# Nanobody design against a Bacteroidota XRE family transcriptional regulator

Target sequence: MESPSHLRHIGAMVKQAREYRGLSQEKLAENAALRRATIVDIELGKTNFEINTLVRIASALNFYLDVNLTPAD

Starting nanobody, numbered sequentially along the chain: QVQLVESGGGSVQAGGSLRLSCAASGRSVSSYAMAWFRQAPGKERENVAVIFRSGGRTYYAESVKGRFTISRDNAKNTVYLQMNSLKPEDTAVYYCAASSNLLIPPDVPEFYDYWGQGTQVTVSS

This is the structural model for those sequences.
Amino acid sequence: MESPSHLRHIGAMVKQAREYRGLSQEKLAENAALRRATIVDIELGKTNFEINTLVRIASALNFYLDVNLTPAD
Amino acid sequence: QVQLVESGGGSVQAGGSLRLSCAASGRSVSSYAMAWFRQAPGKERENVAVIFRSGGRTYYAESVKGRFTISRDNAKNTVYLQMNSLKPEDTAVYYCAASSNLLIPPDVPEFYDYWGQGTQVTVSS
């Protein structure tokens, strides 16, 4: 089953940010107070998650989460 | 794809003020986190200020807090940097930058995809 493209896109962004900071998935999970499996599934685009989960991940990475709604026209 | 053009640079005496403009075309500035960076001779490019898409949130480098203000005018598709109480240390080429990334480390140039050509600011004693 193929994951929705937006989940894959967000997962790739999380992975890029984590690798930029030099953190393992386990260390990021520890810093974000999440299970390692949660980070793995998020990075692979395998799971839906609450927006506050992404906020915690961004905070643990010292990244800002910048969300916007663009009109589809 | 957005194109960015800075203007408003120049020479000013210490204590003076300048307002830089970053005019965007191709896409709306409201679609991006917009930032100003600067690079002095012999130094690395450093973040000055960011204005994020959501909530009007801003970020300022410690060296400019209280002196510089970033703002956005969506109707004119332009971002501004108001620079007050200028010091010789503010002398640099100032660059406008844009990112559509969901996750942004404000101080890291590699996370900004679009850049202007730069405008020179010179602050003399």
């Amino acid at each position: 089953m193929e994951s929705p493209s937006h989940l894959r896109h967000i997962g790739a962004m999380v992975k890029q940010a984590r690798e930029y900071r030099g953190l393992s998935q386990e260390k990021l999970a520890e810093n974000a107070a999440l299970r390692r499996a949660t980070i793995v599934d998020i990075e692979l685009g395998k799971t839906n998650f609450e927006i506050n989960t992404l906020v915690r991940i961004a905070s643990a990475l010292n990244f800002y989460l910048d969300v916007n709604l663009t009109p589809a026209d | 794809q957005v194109q960015l053009v800075e203007s408003g640079g120049g020479s000013v005496q210490a204590g003076g003020s300048l307002r830089l403009s970053c005019a965007a075309s191709g896409r709306s500035v409201s679609s991006y986190a917009m930032a100003w960076f600067r690079q002095a001779p012999g130094k690395e490019r450093e973040n000055v200020a960011v204005i994020f898409r959501s909530g009007g949130r801003t970020y300022y480098a410690e060296s400019v807090k209280g002196r510089f203000t970033i703002s956005r005018d969506n109707a004119k598709n332009t971002v501004y940097l108001q620079m007050n109480s200028l010091k010789p240390e503010d002398t640099a080429v100032y660059y406008c930058a844009a990112s559509s990334n969901l996750l942004i480390p404000p101080d890291v140039p590699e996370f900004y995809d679009y850049w202007g050509q730069g405008t020179q600011v010179t602050v003399s004693s």

All structures were predicted, and every binding outcome was computed from them rather than measured.

## S30N/F52L/V108A

Once S30N/F52L/V108A was introduced, the predicted interaction with the target strengthened. In CDR1, N30 only grazed target N68, giving up the backbone hydrogen bond made by S30. The smaller L52 in CDR2 still lay against target Y64 and D66, and A108 in CDR3 still met target Y20.

Binder I104 and P106 gained packing against target Y64 and N62, respectively, so the smaller side chains may have let CDR3 settle closer. This variant alone could not apportion the credit. It became the current lead, with all three changes carried forward.

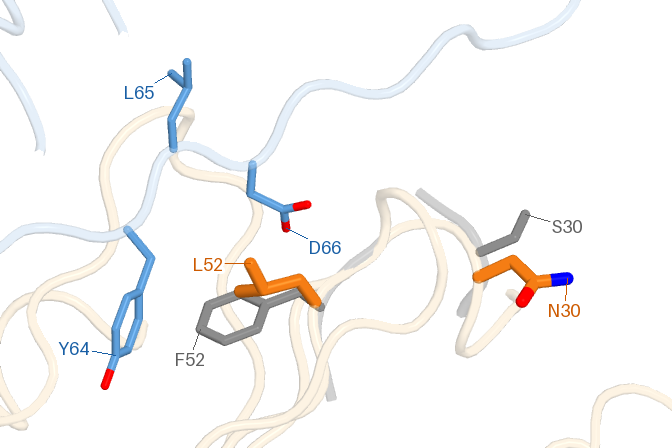
F52L and S30N near target Y64, L65 and D66, with old side chains in gray, new ones in orange and target residues in blue. Each close-up shows one of several predicted models, with close polar atoms joined by dashes; the discussion ignores those that don't recur across predictions.

## S54E/Y59R/I104G

For the S54E/Y59R/I104G variant, predicted binding fell sharply. In the current lead, S54 hydrogen-bonded to target D66, Y59 rested on target Y64, and I104 met Y64 through both packing and a backbone hydrogen bond. The variant could not be placed reliably on the target, so its contacts were unknown. A carboxylate beside D66, a lost aromatic ring and a more flexible CDR3 were all plausible causes. The changes were dropped.

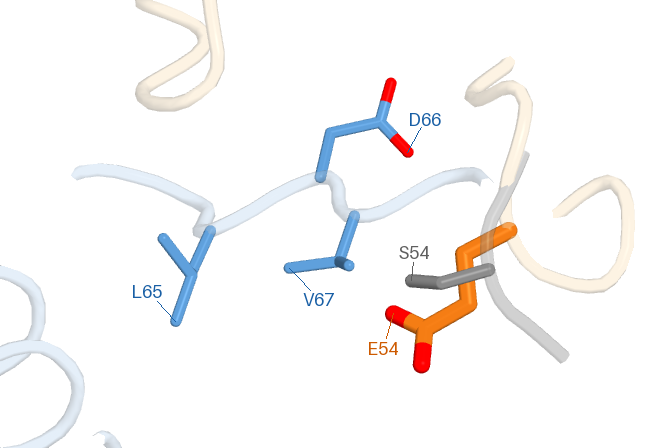
S54E beside target L65, D66 and V67.

## A108V

The A108V variant was expected to bind more weakly than the current lead. Both side chains touched target Y20, so the contacts did not explain the difference, though branched valine may have fitted less comfortably against the ring. This reversal suggested that V108A had contributed to the first gain, and alanine stayed.

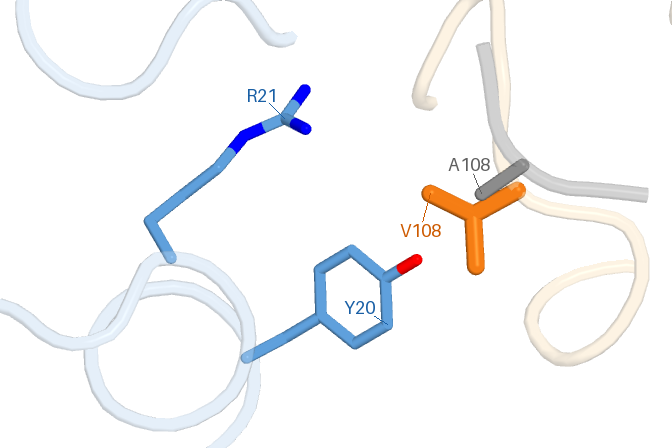
A108V next to target Y20 and R21.

## R57H

When the binder took on R57H, the result was essentially no change in predicted binding. R57 in CDR2 had hydrogen-bonded to the backbone of target L65, whereas the shorter histidine made no lasting contact. That bond apparently contributed little. The current lead kept its arginine.

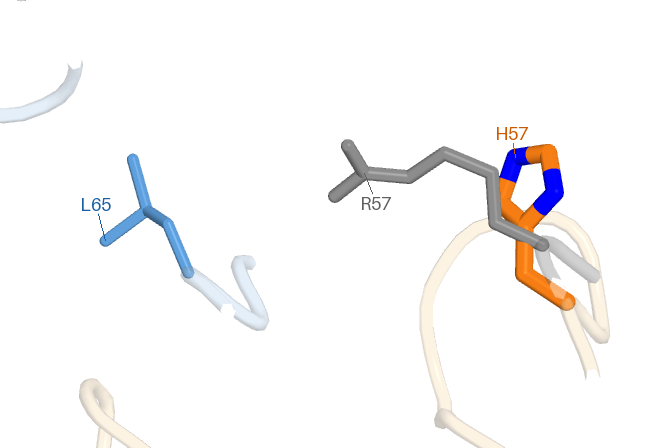
R57H near target L65.

## P105F

The binder carrying P105F fell far short of the current lead in modelled binding. Proline had sat against target F63, and phenylalanine reached target Y20 and R21 as well. However, binder I104 lost its packing on target Y64, and binder P106 lost target N62. Proline's compact, rigid ring probably held CDR3 in a shape that mattered more than the added contacts. P105 was retained.

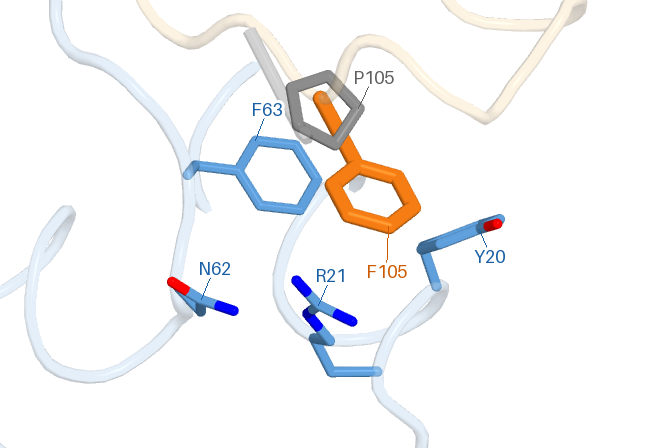
P105F among target Y20, R21, N62 and F63.

## F111I

Predicted binding strength for F111I was lower than for the current lead. The ring of F111 in CDR3 had packed against target Q16, Y20 and F63, while isoleucine merely brushed Q16. Binder L102 also lost contact with target L65. A short, branched side chain seemed unable to span this aromatic patch, and the change was discarded.

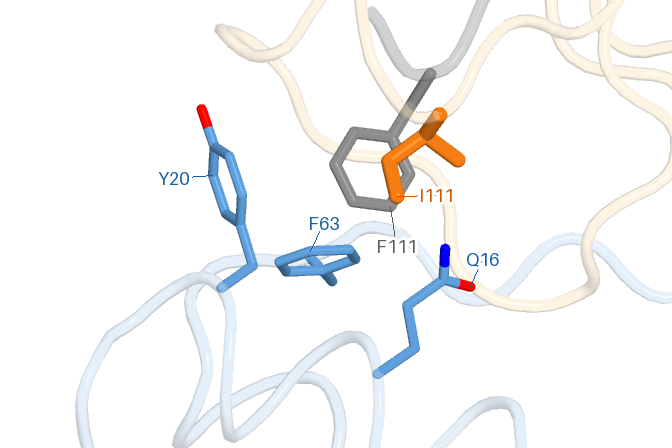
F111I facing target Q16, Y20 and F63.

## Y59F

Once Y59F was introduced, the modelled interaction remained about as strong. Either ring packed against target Y64 from CDR2, suggesting that the hydroxyl was dispensable. With nothing gained, the current lead kept Y59.

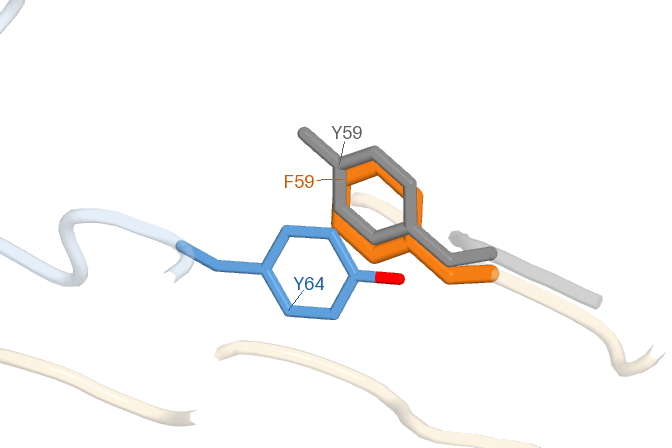
Y59F against target Y64.

## A108D

For the A108D variant, predicted binding grew stronger. Aspartate preserved alanine's packing against target Y20 and added a hydrogen bond to it, while binder P105 also came into contact with Y20. These gains apparently outweighed the loss of binder I104's packing on target Y64 and of a salt bridge between binder D107 and target R21.

Since valine had fared worse than alanine, the benefit probably came from a polar partner for the tyrosine rather than from bulk. This variant became the current lead.

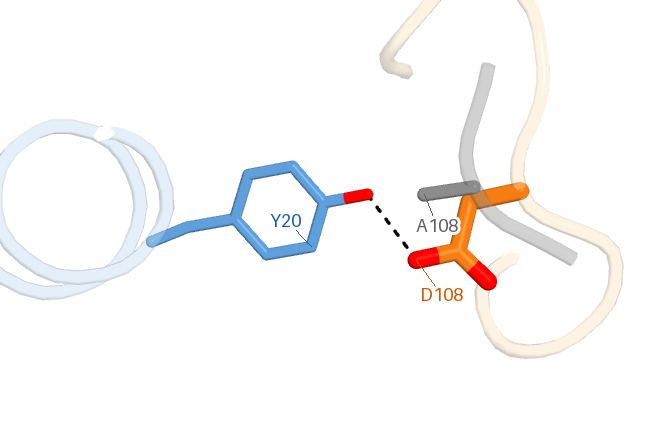
A108D beside target Y20.

## F111L

The F111L variant was expected to bind far more weakly than the current lead. Phenylalanine had touched both target Y20 and F63, but leucine reached only F63, and binder P105 lost Y20 too. The binder's I104 packing and D107 salt bridge returned without rescuing the result. As with isoleucine, an aliphatic side chain seemed a poor substitute for a broad, flat ring, so F111 stayed.

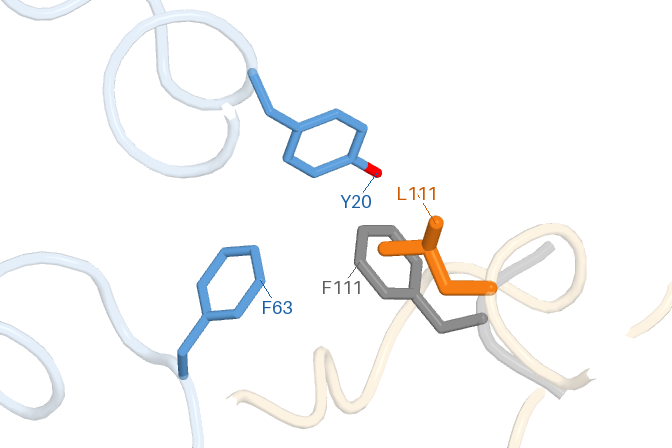
F111L near target Y20 and F63.

## Y59F/I104M/P105S

Giving the binder Y59F/I104M/P105S brought a large loss of predicted binding. F59 still rested on target Y64, and M104 kept the backbone hydrogen bond to it. Unlike proline, S105 touched target F63 without reaching Y20. Binder P106 lost target N62, although binder N30 gained a backbone hydrogen bond to target N68.

Y59F had been neutral earlier, which pointed to the CDR3 changes. A loop loosened by losing proline was plausible, but I104M could not be excluded. None was kept.

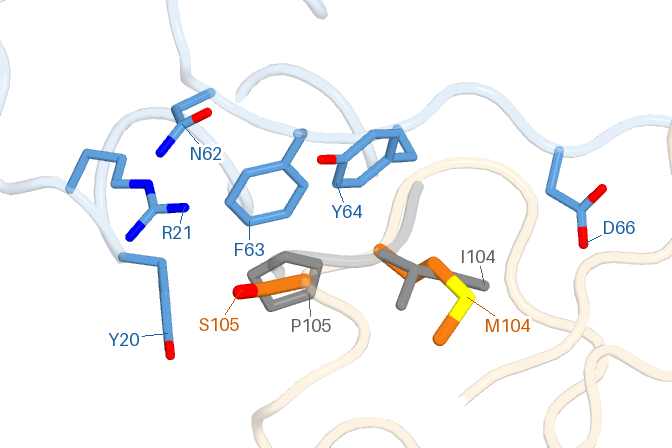
P105S and I104M with target Y20, R21, N62, F63, Y64 and D66.

## N101R

The binder carrying N101R outperformed the current lead in predicted binding. Asparagine and arginine at this CDR3 position both made only glancing contact with target D66, so the contacts left the gain unexplained. Longer-range attraction between arginine and the acidic D66 was one possibility. The variant became the current lead.

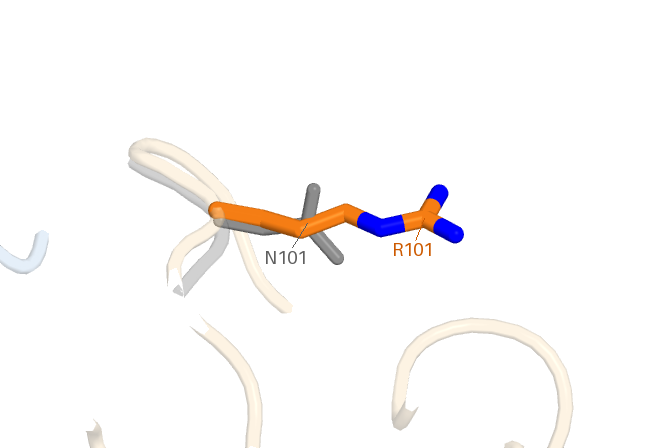
N101R, with no target residue close enough to be drawn.

## Y59L

Modelled binding strength for Y59L was below that of the current lead. Leucine still touched target Y64, but binder V50 lost its contact with that residue, and binder R57 lost its hydrogen bond to the target L65 backbone. Because phenylalanine had been tolerated, an aromatic ring seemed to be what supported this side of the interface. Y59 was retained.

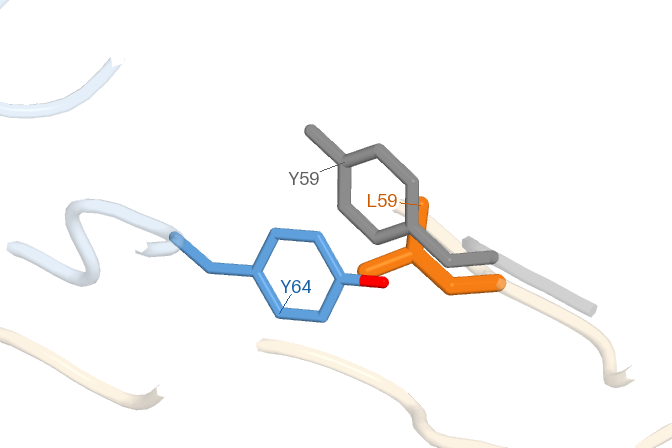
Y59L against target Y64.

## Y59F/I104F/F111Y

Once Y59F/I104F/F111Y was introduced, the predicted interaction weakened. F59 kept its contact with target Y64, and Y111 still met target Y20 and F63. F104 preserved the backbone hydrogen bond to Y64 and added packing against it.

The only bond lost was that of binder R57 to target L65, which had seemed dispensable, so the contacts offered little explanation. Bulk at binder position 104 or the new hydroxyl at 111 may have been unfavorable. The changes were dropped.

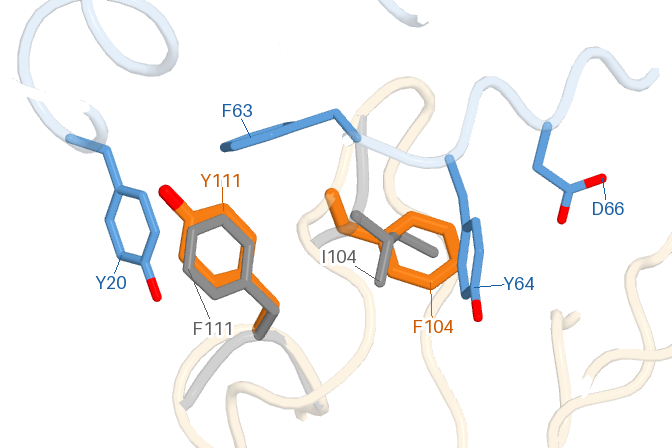
I104F and F111Y with target Y20, F63, Y64 and D66.

## N30Y/L102A/I104W

For the N30Y/L102A/I104W variant, computed binding dropped steeply. L102 in CDR3 had nestled among target I10, M13, L65 and V67, whereas alanine kept only the backbone hydrogen bond with target D66. W104 retained its backbone bond and added packing on target Y64 and D66. Y30, like asparagine, scarcely reached target N68.

Binder R53 and R57 lost hydrogen bonds to the target backbone, and binder L103 lost target V14. Emptying the hydrophobic site around L102 was a likely cause, though tryptophan could also have displaced neighboring residues. The current lead stood.

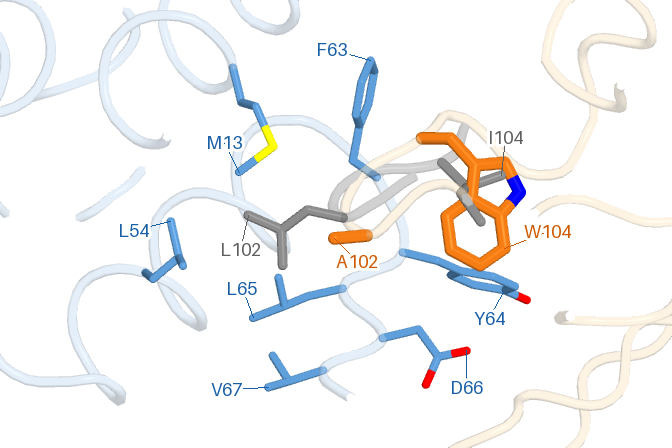
L102A and I104W among target M13, L54 and F63 through V67.

## S31D/L52F/R57G

The S31D/L52F/R57G variant was expected to bind less tightly than the current lead. D31 in CDR1 brushed target N68, where serine had made no lasting contact. F52 met target Y64 and D66 as leucine had, and G57 gave up the hydrogen bond to target L65.

Binder V50 also lost target Y64, and binder S54 lost its backbone hydrogen bond to target D66. A larger ring and a flexible glycine may have shifted CDR2, but no change was isolated, and none was carried forward.

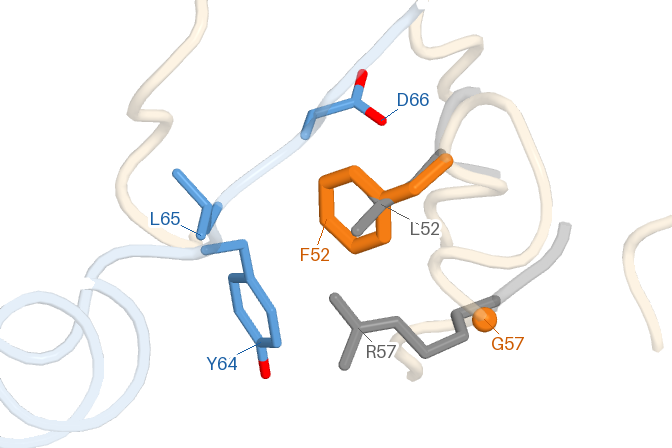
L52F and R57G near target Y64, L65 and D66.

## L52R

When the binder took on L52R, the result was a large loss of predicted binding. Arginine packed against target Y64 and D66, as leucine had, but formed no salt bridge with D66. Binder I104 regained packing on Y64, while binder R57 lost its bond to target L65. These small shifts hardly explained the drop, which may have reflected the cost of enclosing a long, charged side chain. L52 stayed.

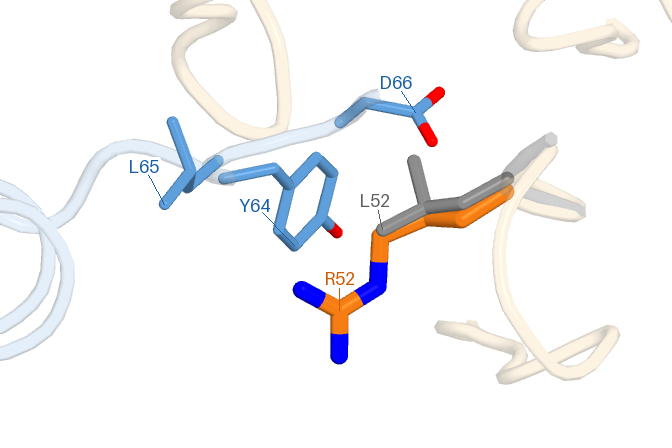
L52R beside target Y64, L65 and D66.

## Final design

The best design carried S30N/F52L/N101R/V108D relative to the start. It was predicted to bind far better than the starting nanobody, with a confidently modelled interface.

Final sequence: QVQLVESGGGSVQAGGSLRLSCAASGRSVNSYAMAWFRQAPGKERENVAVILRSGGRTYYAESVKGRFTISRDNAKNTVYLQMNSLKPEDTAVYYCAASSRLLIPPDDPEFYDYWGQGTQVTVSS

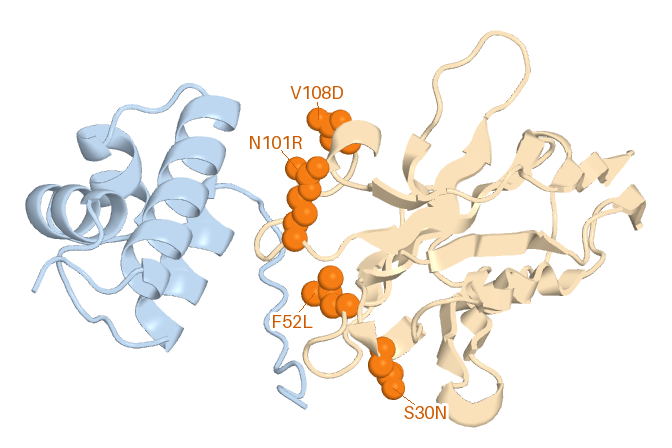
The final complex, with the target in pale blue, the binder in pale orange and side chains differing from the start as orange spheres.

## What the predictions favor

The predictions favored a binder whose CDR3 followed the target's N62–N68 loop, with backbone hydrogen bonds from binder L102 to D66 and from binder I104 to Y64. Hydrophobic L102 and L103 together covered target I10, M13, V14, A58, F63, L65 and V67. Around target Y20 and F63, the preferred binder residues were a rigid proline at 105, a hydrogen-bonding aspartate at 108 and phenylalanine at 111.

In CDR2, target Y64 was best served by an aromatic ring at 59 and leucine at 52. Target D66 was held by a salt bridge from binder R53 and hydrogen bonds from R53 and S54. Arginine at binder position 101 helped for uncertain reasons.

The binder changes to avoid were aliphatic replacements at 59 or 111, valine at 108, arginine at 52 and phenylalanine at 105. Shrinking L102, replacing I104 and putting serine at 105 or glutamate at 54 were also suspect, although each was tested only alongside other changes.